A tryptophan on a β-strand lies at the heart of this binding site, offering its broad ring to a 63-residue minibinder. The target is a PD(D/E)XK endonuclease domain-containing protein from a Chloroflexota bacterium, possibly just one domain of it.

Target sequence: MAEDRPQVDPGPGRRTNTIGHPVERMLNASARDILDALENGFRARADLKGKLAELFMSRHLDGLQRDDVIDHYHWFDQDGVPDFTIWFTDGTMIQLEMKNVRSGTGPLRAETQKTRASRGDPMSRYYRVDHFEIIGACLFNATGRWDYVFARSTDLLRLATDPDYLATMQPIDPAIKHPWYRTLAEVRGIA

Starting binder: MESRIERYFRQFFRRFRRRRDRGGRSDEEFGEFVLKEFSRLMEGRVTEEEMERLRKIAEEELS

Backbone model:
């Protein structure tokens, strides 16, 4: 229980760097320390929500792989690369971008703009329509549930000044109708 | 008729080419760069025999 330094939180997991979650080892902090830090960090929690939306999507994709719907997928953590590349057993490949919806005092919408521009290119903060095939909009901020709606990039609103790029805001009808669909199978199957 | 892995690679190559500056690479160097990335992402799912067929696809896409 107690350790040699009274001001340090002496939990057993903190003292065994070969045990515990890889992130605990990476940060040299317990899971509780990490969660306590997030409790007083709304911006950090917002970033975490984005990562959780991706994590839960990856678990859905794991299920699709077990069901032989997809052969393989890769979850990227790289600026400028779509969040997932997915290889389906029918021989097709798609790239999927994840976004959390915004709901606040305005209409439900997905922000199709990168969090920051690439160095030296202000236009790099916009998404080209061919940057990904499908966007997955996570509904957590609106519903409190980790649910998604999907749209093809080619069905999204374009930037008014250049139709090769997407508009920065994509409205989502609460009734969930075209261009938004409730499953990957539905959005891939539309005519 | 292309195999599944060949169809995956052709689609990957086309998207990768659109998104990347060649960085001064020759066609051969760029093709090998993309093939190496694809193989890494496939995590050992590409056989040596398949690698040779994928090199031919890269040559076709760059010609």

Every structure and outcome here is computed, not measured. At the start, the binder's first helix runs along target residues G91 to M93, while its second meets target H72, H74, F76 and W87. Each step changes the binder, beginning from the best design so far, called the incumbent.

## Step 1

Q: Is the binder predicted to bind better with R19L+L41I+M42F?

A: Yes, better. In the second helix, F42 keeps methionine's contact with target W87 and also reaches H72, plausibly because a flat ring suits these aromatic neighbours. I41 retains leucine's contacts. In the first helix, L19 gives up a hydrogen bond to target Q95 but still rests against P82 and H131. No change can claim the credit alone, and all three enter the incumbent.

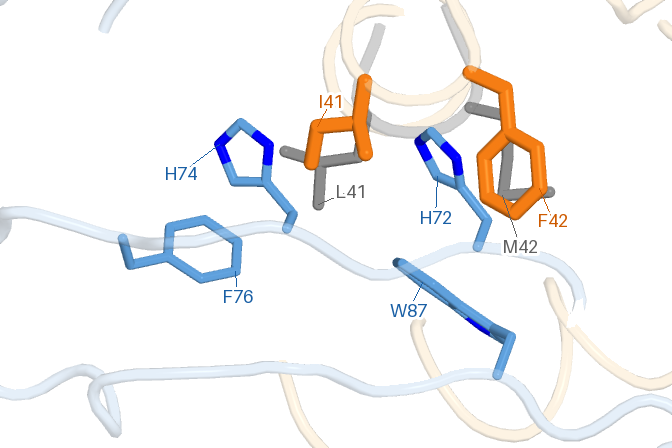
L41I+M42F beside target H72, H74, F76 and W87, with old side chains gray, new ones orange and target residues blue. In every panel, a dashed line is a polar contact in that particular model; a bond that most other predictions lack is treated as absent in the text.

## Step 2

Q: What does R7S+R20L predict for target engagement?

A: Probably stronger engagement. In the first helix, R7 only grazes target G91, whereas the short S7 hydrogen-bonds to its backbone. Loop residue 20 trades a hydrogen bond to target Q78 for a faint touch on Q78 and V81. Nearby, binder F16 settles against target F76 and V81. Either change may be responsible, and both are kept.

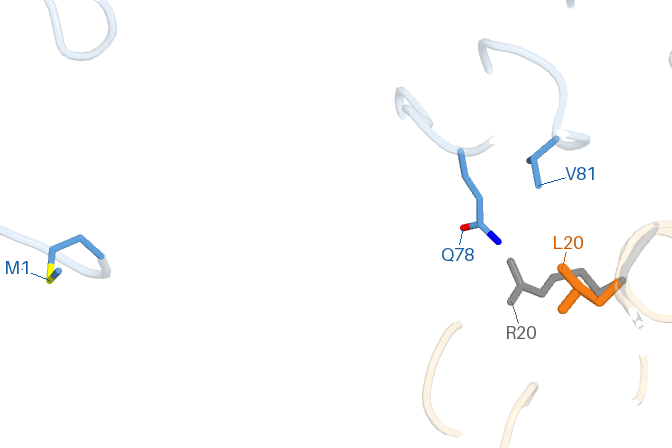
R20L near target Q78 and V81.

## Step 3

Q: Is R4Q+R15D+I41L bad news for predicted binding?

A: Yes, very bad news: the variant cannot be placed reliably on the target. In the incumbent's first helix, R4 forms a salt bridge with target D71, and R15 forms one with E133 while hydrogen-bonding to Q95 and the backbone of D130 and H131. Removing both positive charges, and putting an acid near E133, is a likelier cause than restoring the original L41. The incumbent stays.

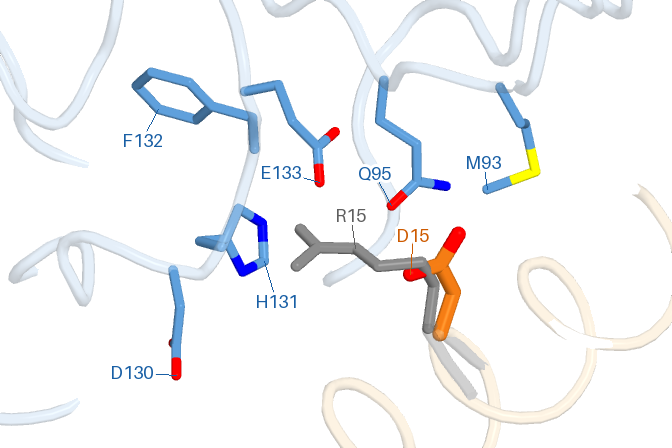
R15D laid onto the incumbent's pose, near target M93, Q95, D130, H131 and E133.

## Step 4

Q: How does R4A+S7F look for binding?

A: Very poor; predicted binding deteriorates sharply. A4 loses arginine's hold on target D71 and T89. F7 leans on target G91 but has no hydroxyl to bond with its backbone. Binder Y8, Q11 and R15 also lose bonds to the target backbone, suggesting that the disturbance spreads along the helix. Neither change is kept.

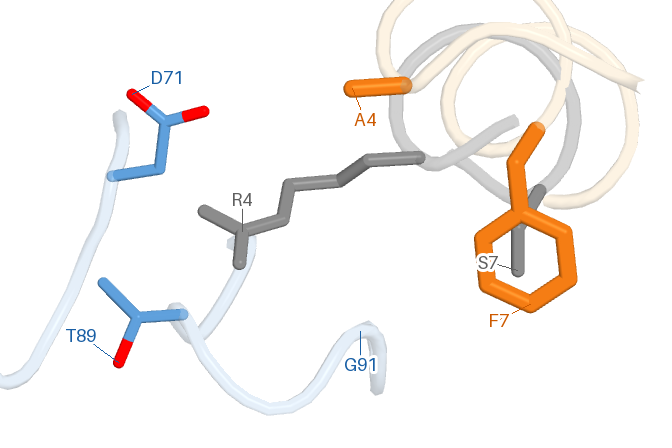
R4A+S7F beside target D71, T89 and G91.

## Step 5

Q: Does the modelled binder bind better with R4K+Q11R?

A: No, far worse. K4 remains positive yet merely brushes target D71 and T89, so charge alone seems insufficient. In the first helix, Q11 hydrogen-bonds to the backbone of target G91 and M93, while R11 keeps only the G91 bond. Glutamine's amide both donates and accepts hydrogen bonds, which may suit an exposed strand edge; arginine's side chain only donates. The incumbent holds.

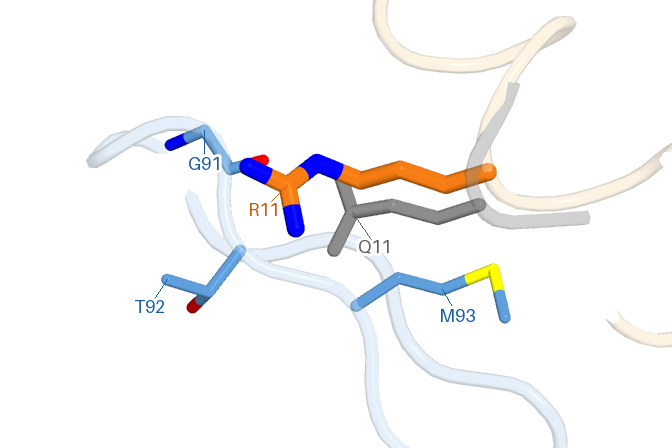
Q11R beside target G91, T92 and M93.

## Step 6

Q: What consequence should we expect from Q11L+R40Q+I41Q?

A: Probably much weaker engagement, with no trustworthy bound arrangement. Leucine cannot make Q11's side-chain hydrogen bonds. Position 41 turns polar where isoleucine nestles against target H74, F76 and W87. Both losses could matter more than that of its neighbour R40, which only skims target H74. The variant is dropped.

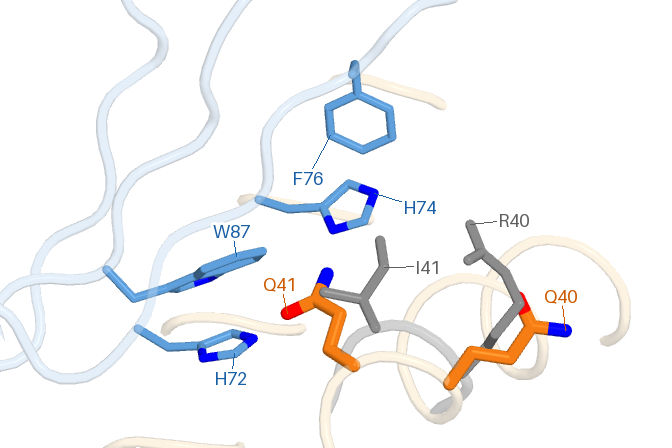
R40Q+I41Q laid onto the incumbent's pose, near target H72, H74, F76 and W87.

## Step 7

Q: May I ask whether Q11M+R18E is bad news for binding?

A: Yes, the prediction is worse. M11 still lies against target T92 and M93, but the hydrogen bonds to the strand vanish. Farther along the helix, E18 loses arginine's salt bridge to target D130 and may be repelled by it. Binder L19 also slips off target P82 and H131. Neither change goes forward.

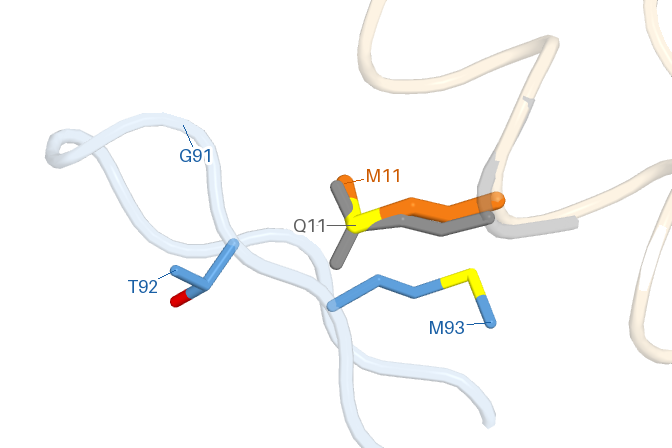
Q11M beside target G91, T92 and M93.

## Step 8

Q: How does Y8H+Q11L look in the model?

A: Very poor; predicted binding falls steeply. In the first helix, H8 keeps its links to target D71 and W87, but lacks tyrosine's bond to the F88 backbone and its packing against D71 and G91, perhaps because it is shorter. L11 touches target T92 and M93 without hydrogen bonding. The blame cannot be divided, and the incumbent remains.

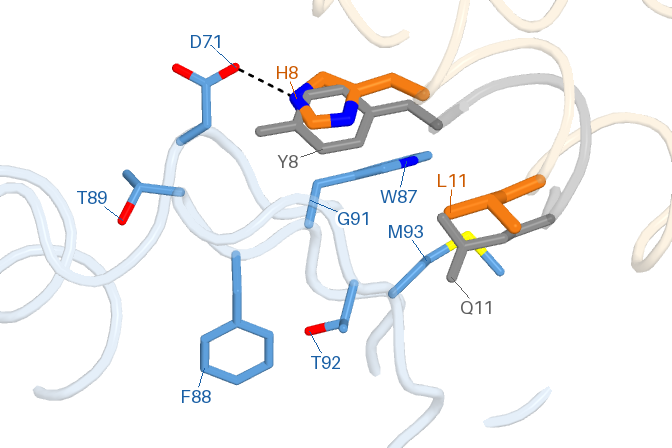
Y8H+Q11L among target D71, W87, F88, G91, T92 and M93.

## Step 9

Q: Is binding predicted to improve with L20M+D21S?

A: No, it stays about the same. M20 grazes target Q78 and V81 just as leucine does, and position 21 makes no lasting contact either way. Although binder L19 loses touch with target P82, this loop seems tolerant of these changes. The incumbent is retained.

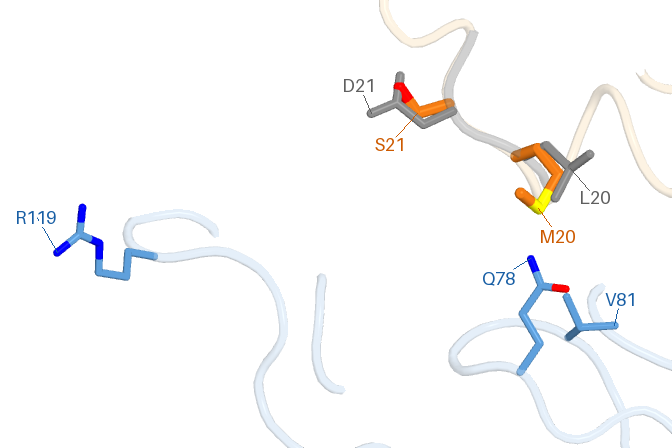
L20M+D21S near target Q78, V81 and R119.

## Step 10

Q: What is the predicted consequence of F16W+D21I+F42M?

A: Probably weaker engagement. In the first helix, W16 keeps phenylalanine's contact with target F76 but loses V81, so the larger ring may fit poorly. I21 stays clear of the target. M42 touches target H72 and W87 as F42 does, leaving any cost there unexplained by contacts. All three are discarded.

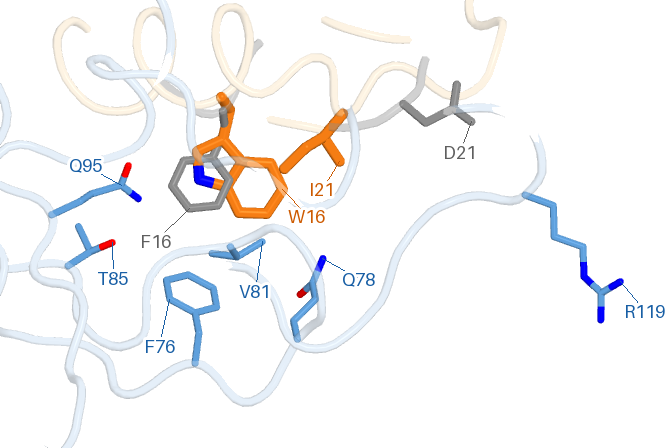
F16W+D21I near target F76, Q78 and V81.

## Step 11

Q: Would Q11K+F16A+R45I be bad news for predicted binding?

A: Yes, very bad news, and no dependable placement emerges. Lysine replaces the amide that grips the target strand, alanine is probably too small to span target F76 and V81, and isoleucine cannot form loop residue R45's salt bridge with target D71. Any of these could contribute. The incumbent stands.

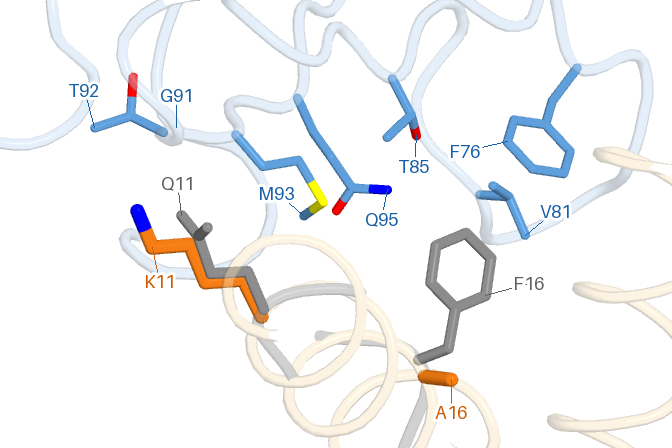
Q11K+F16A laid onto the incumbent's pose, near target F76, V81, G91, T92 and M93.

## Step 12

Q: How does F16M+V34I look for binding?

A: Promising: predicted binding improves. M16 preserves the contacts with target F76 and V81, and binder F12 now reaches F76 too. Flexible methionine may leave its neighbour room to settle. Position 34, in the second helix, has no stable target contact before or after, so any contribution is presumably indirect. Both changes join the incumbent.

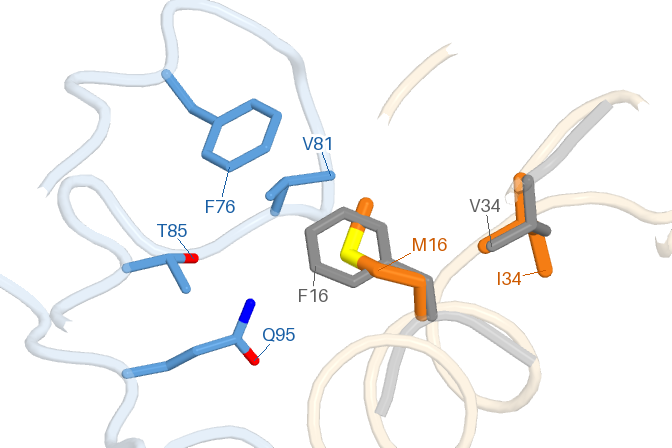
F16M+V34I with target F76, V81, T85 and Q95.

## Step 13

Q: Does the model favor binding with S7N+E37Q+E43P?

A: No, it is worse. N7 keeps serine's bond to the target G91 backbone. Q37, in the second helix, stays on the fringe near target F76, and loop residue 43 remains off the target. Binder F12 and R15 lose packing against target M93 and E133, respectively, but the contacts do not reveal which change is responsible. None is kept.

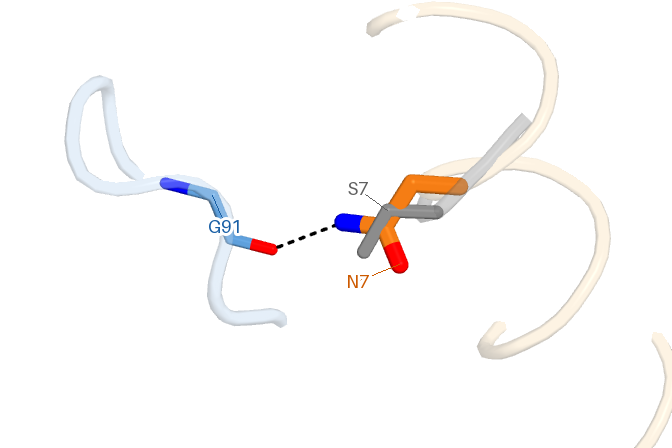
S7N beside target G91.

## Step 14

Q: What do you predict for engagement with R18K+K36Q+E37Q?

A: Probably little change. K18 only brushes target D130, suggesting that arginine's salt bridge there is dispensable. In the second helix, position 36 remains away from the target, and the faint contact at 37 moves from target F76 to Q78. The incumbent carries on.

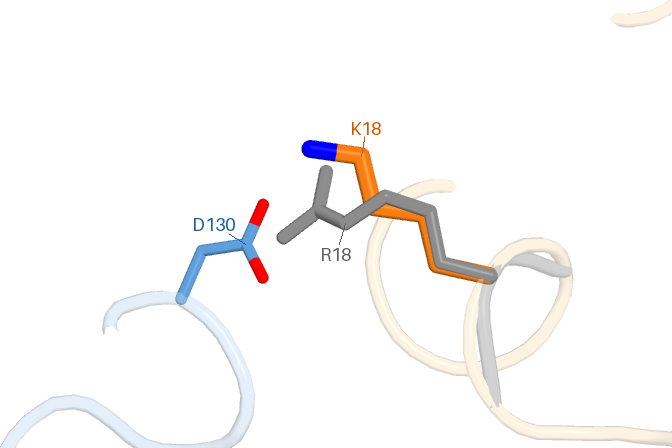
R18K beside target D130.

## Step 15

Q: Is R18K+E37Q bad news for binding?

A: No, the prediction is neither good nor bad. Here K18 preserves the salt bridge to target D130, while Q37 skims F76 and Q78. Comparison with step 14 suggests that K36Q matters little. The incumbent is unchanged.

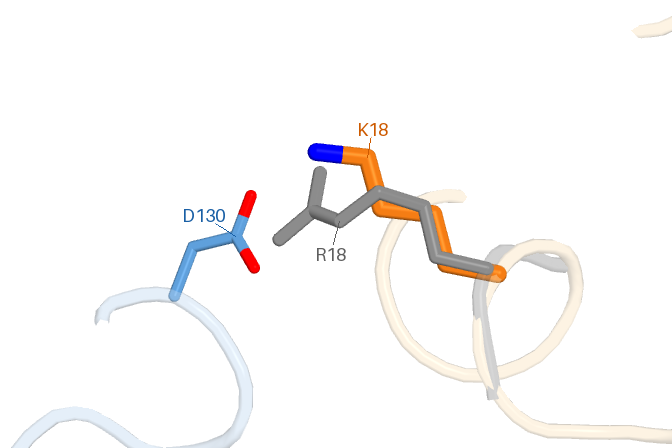
R18K beside target D130.

## What the target wants

The best design comes from step 12. It carries R7S+F16M+R19L+R20L+V34I+L41I+M42F and is predicted to bind far better than the start, with a confidently modelled interface.

Final binder: MESRIESYFRQFFRRMRRLLDRGGRSDEEFGEFILKEFSRIFEGRVTEEEMERLRKIAEEELS

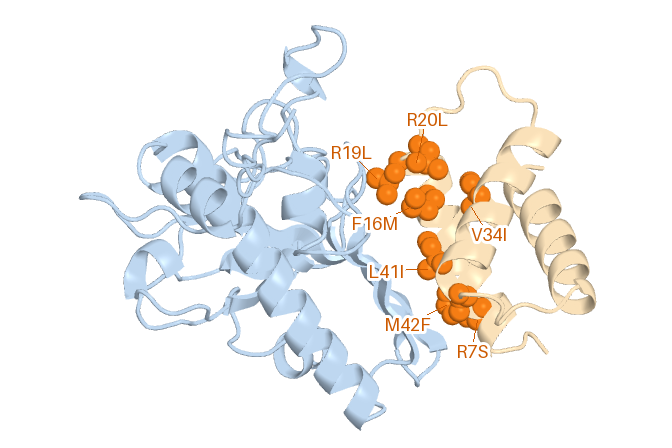
The final complex, with the target pale blue, the binder pale orange and side chains that differ from the start as orange spheres.

The predictions favor a hydrophobic centre, with binder Y8, F12, F38, I41 and F42 around target W87, M16 on F76 and V81, and L19 on P82 and H131. Along the target's strand edge, they favor precise hydrogen bonding: binder S7 to G91, Y8 to F88, and Q11 to G91 and M93. Arginines meet the surrounding acids, with binder R4 and R45 at target D71 and R15 at E133. Opposite D130, binder position 18 accepts arginine or lysine.

Because the changes come in groups, the warnings are inferences. Every variant replacing binder R4 or Q11 is predicted to bind worse, even with lysine at 4. The predictions also discourage acids at 15 or 18, histidine at 8, a polar side chain at 41, and very small or very bulky residues at 16.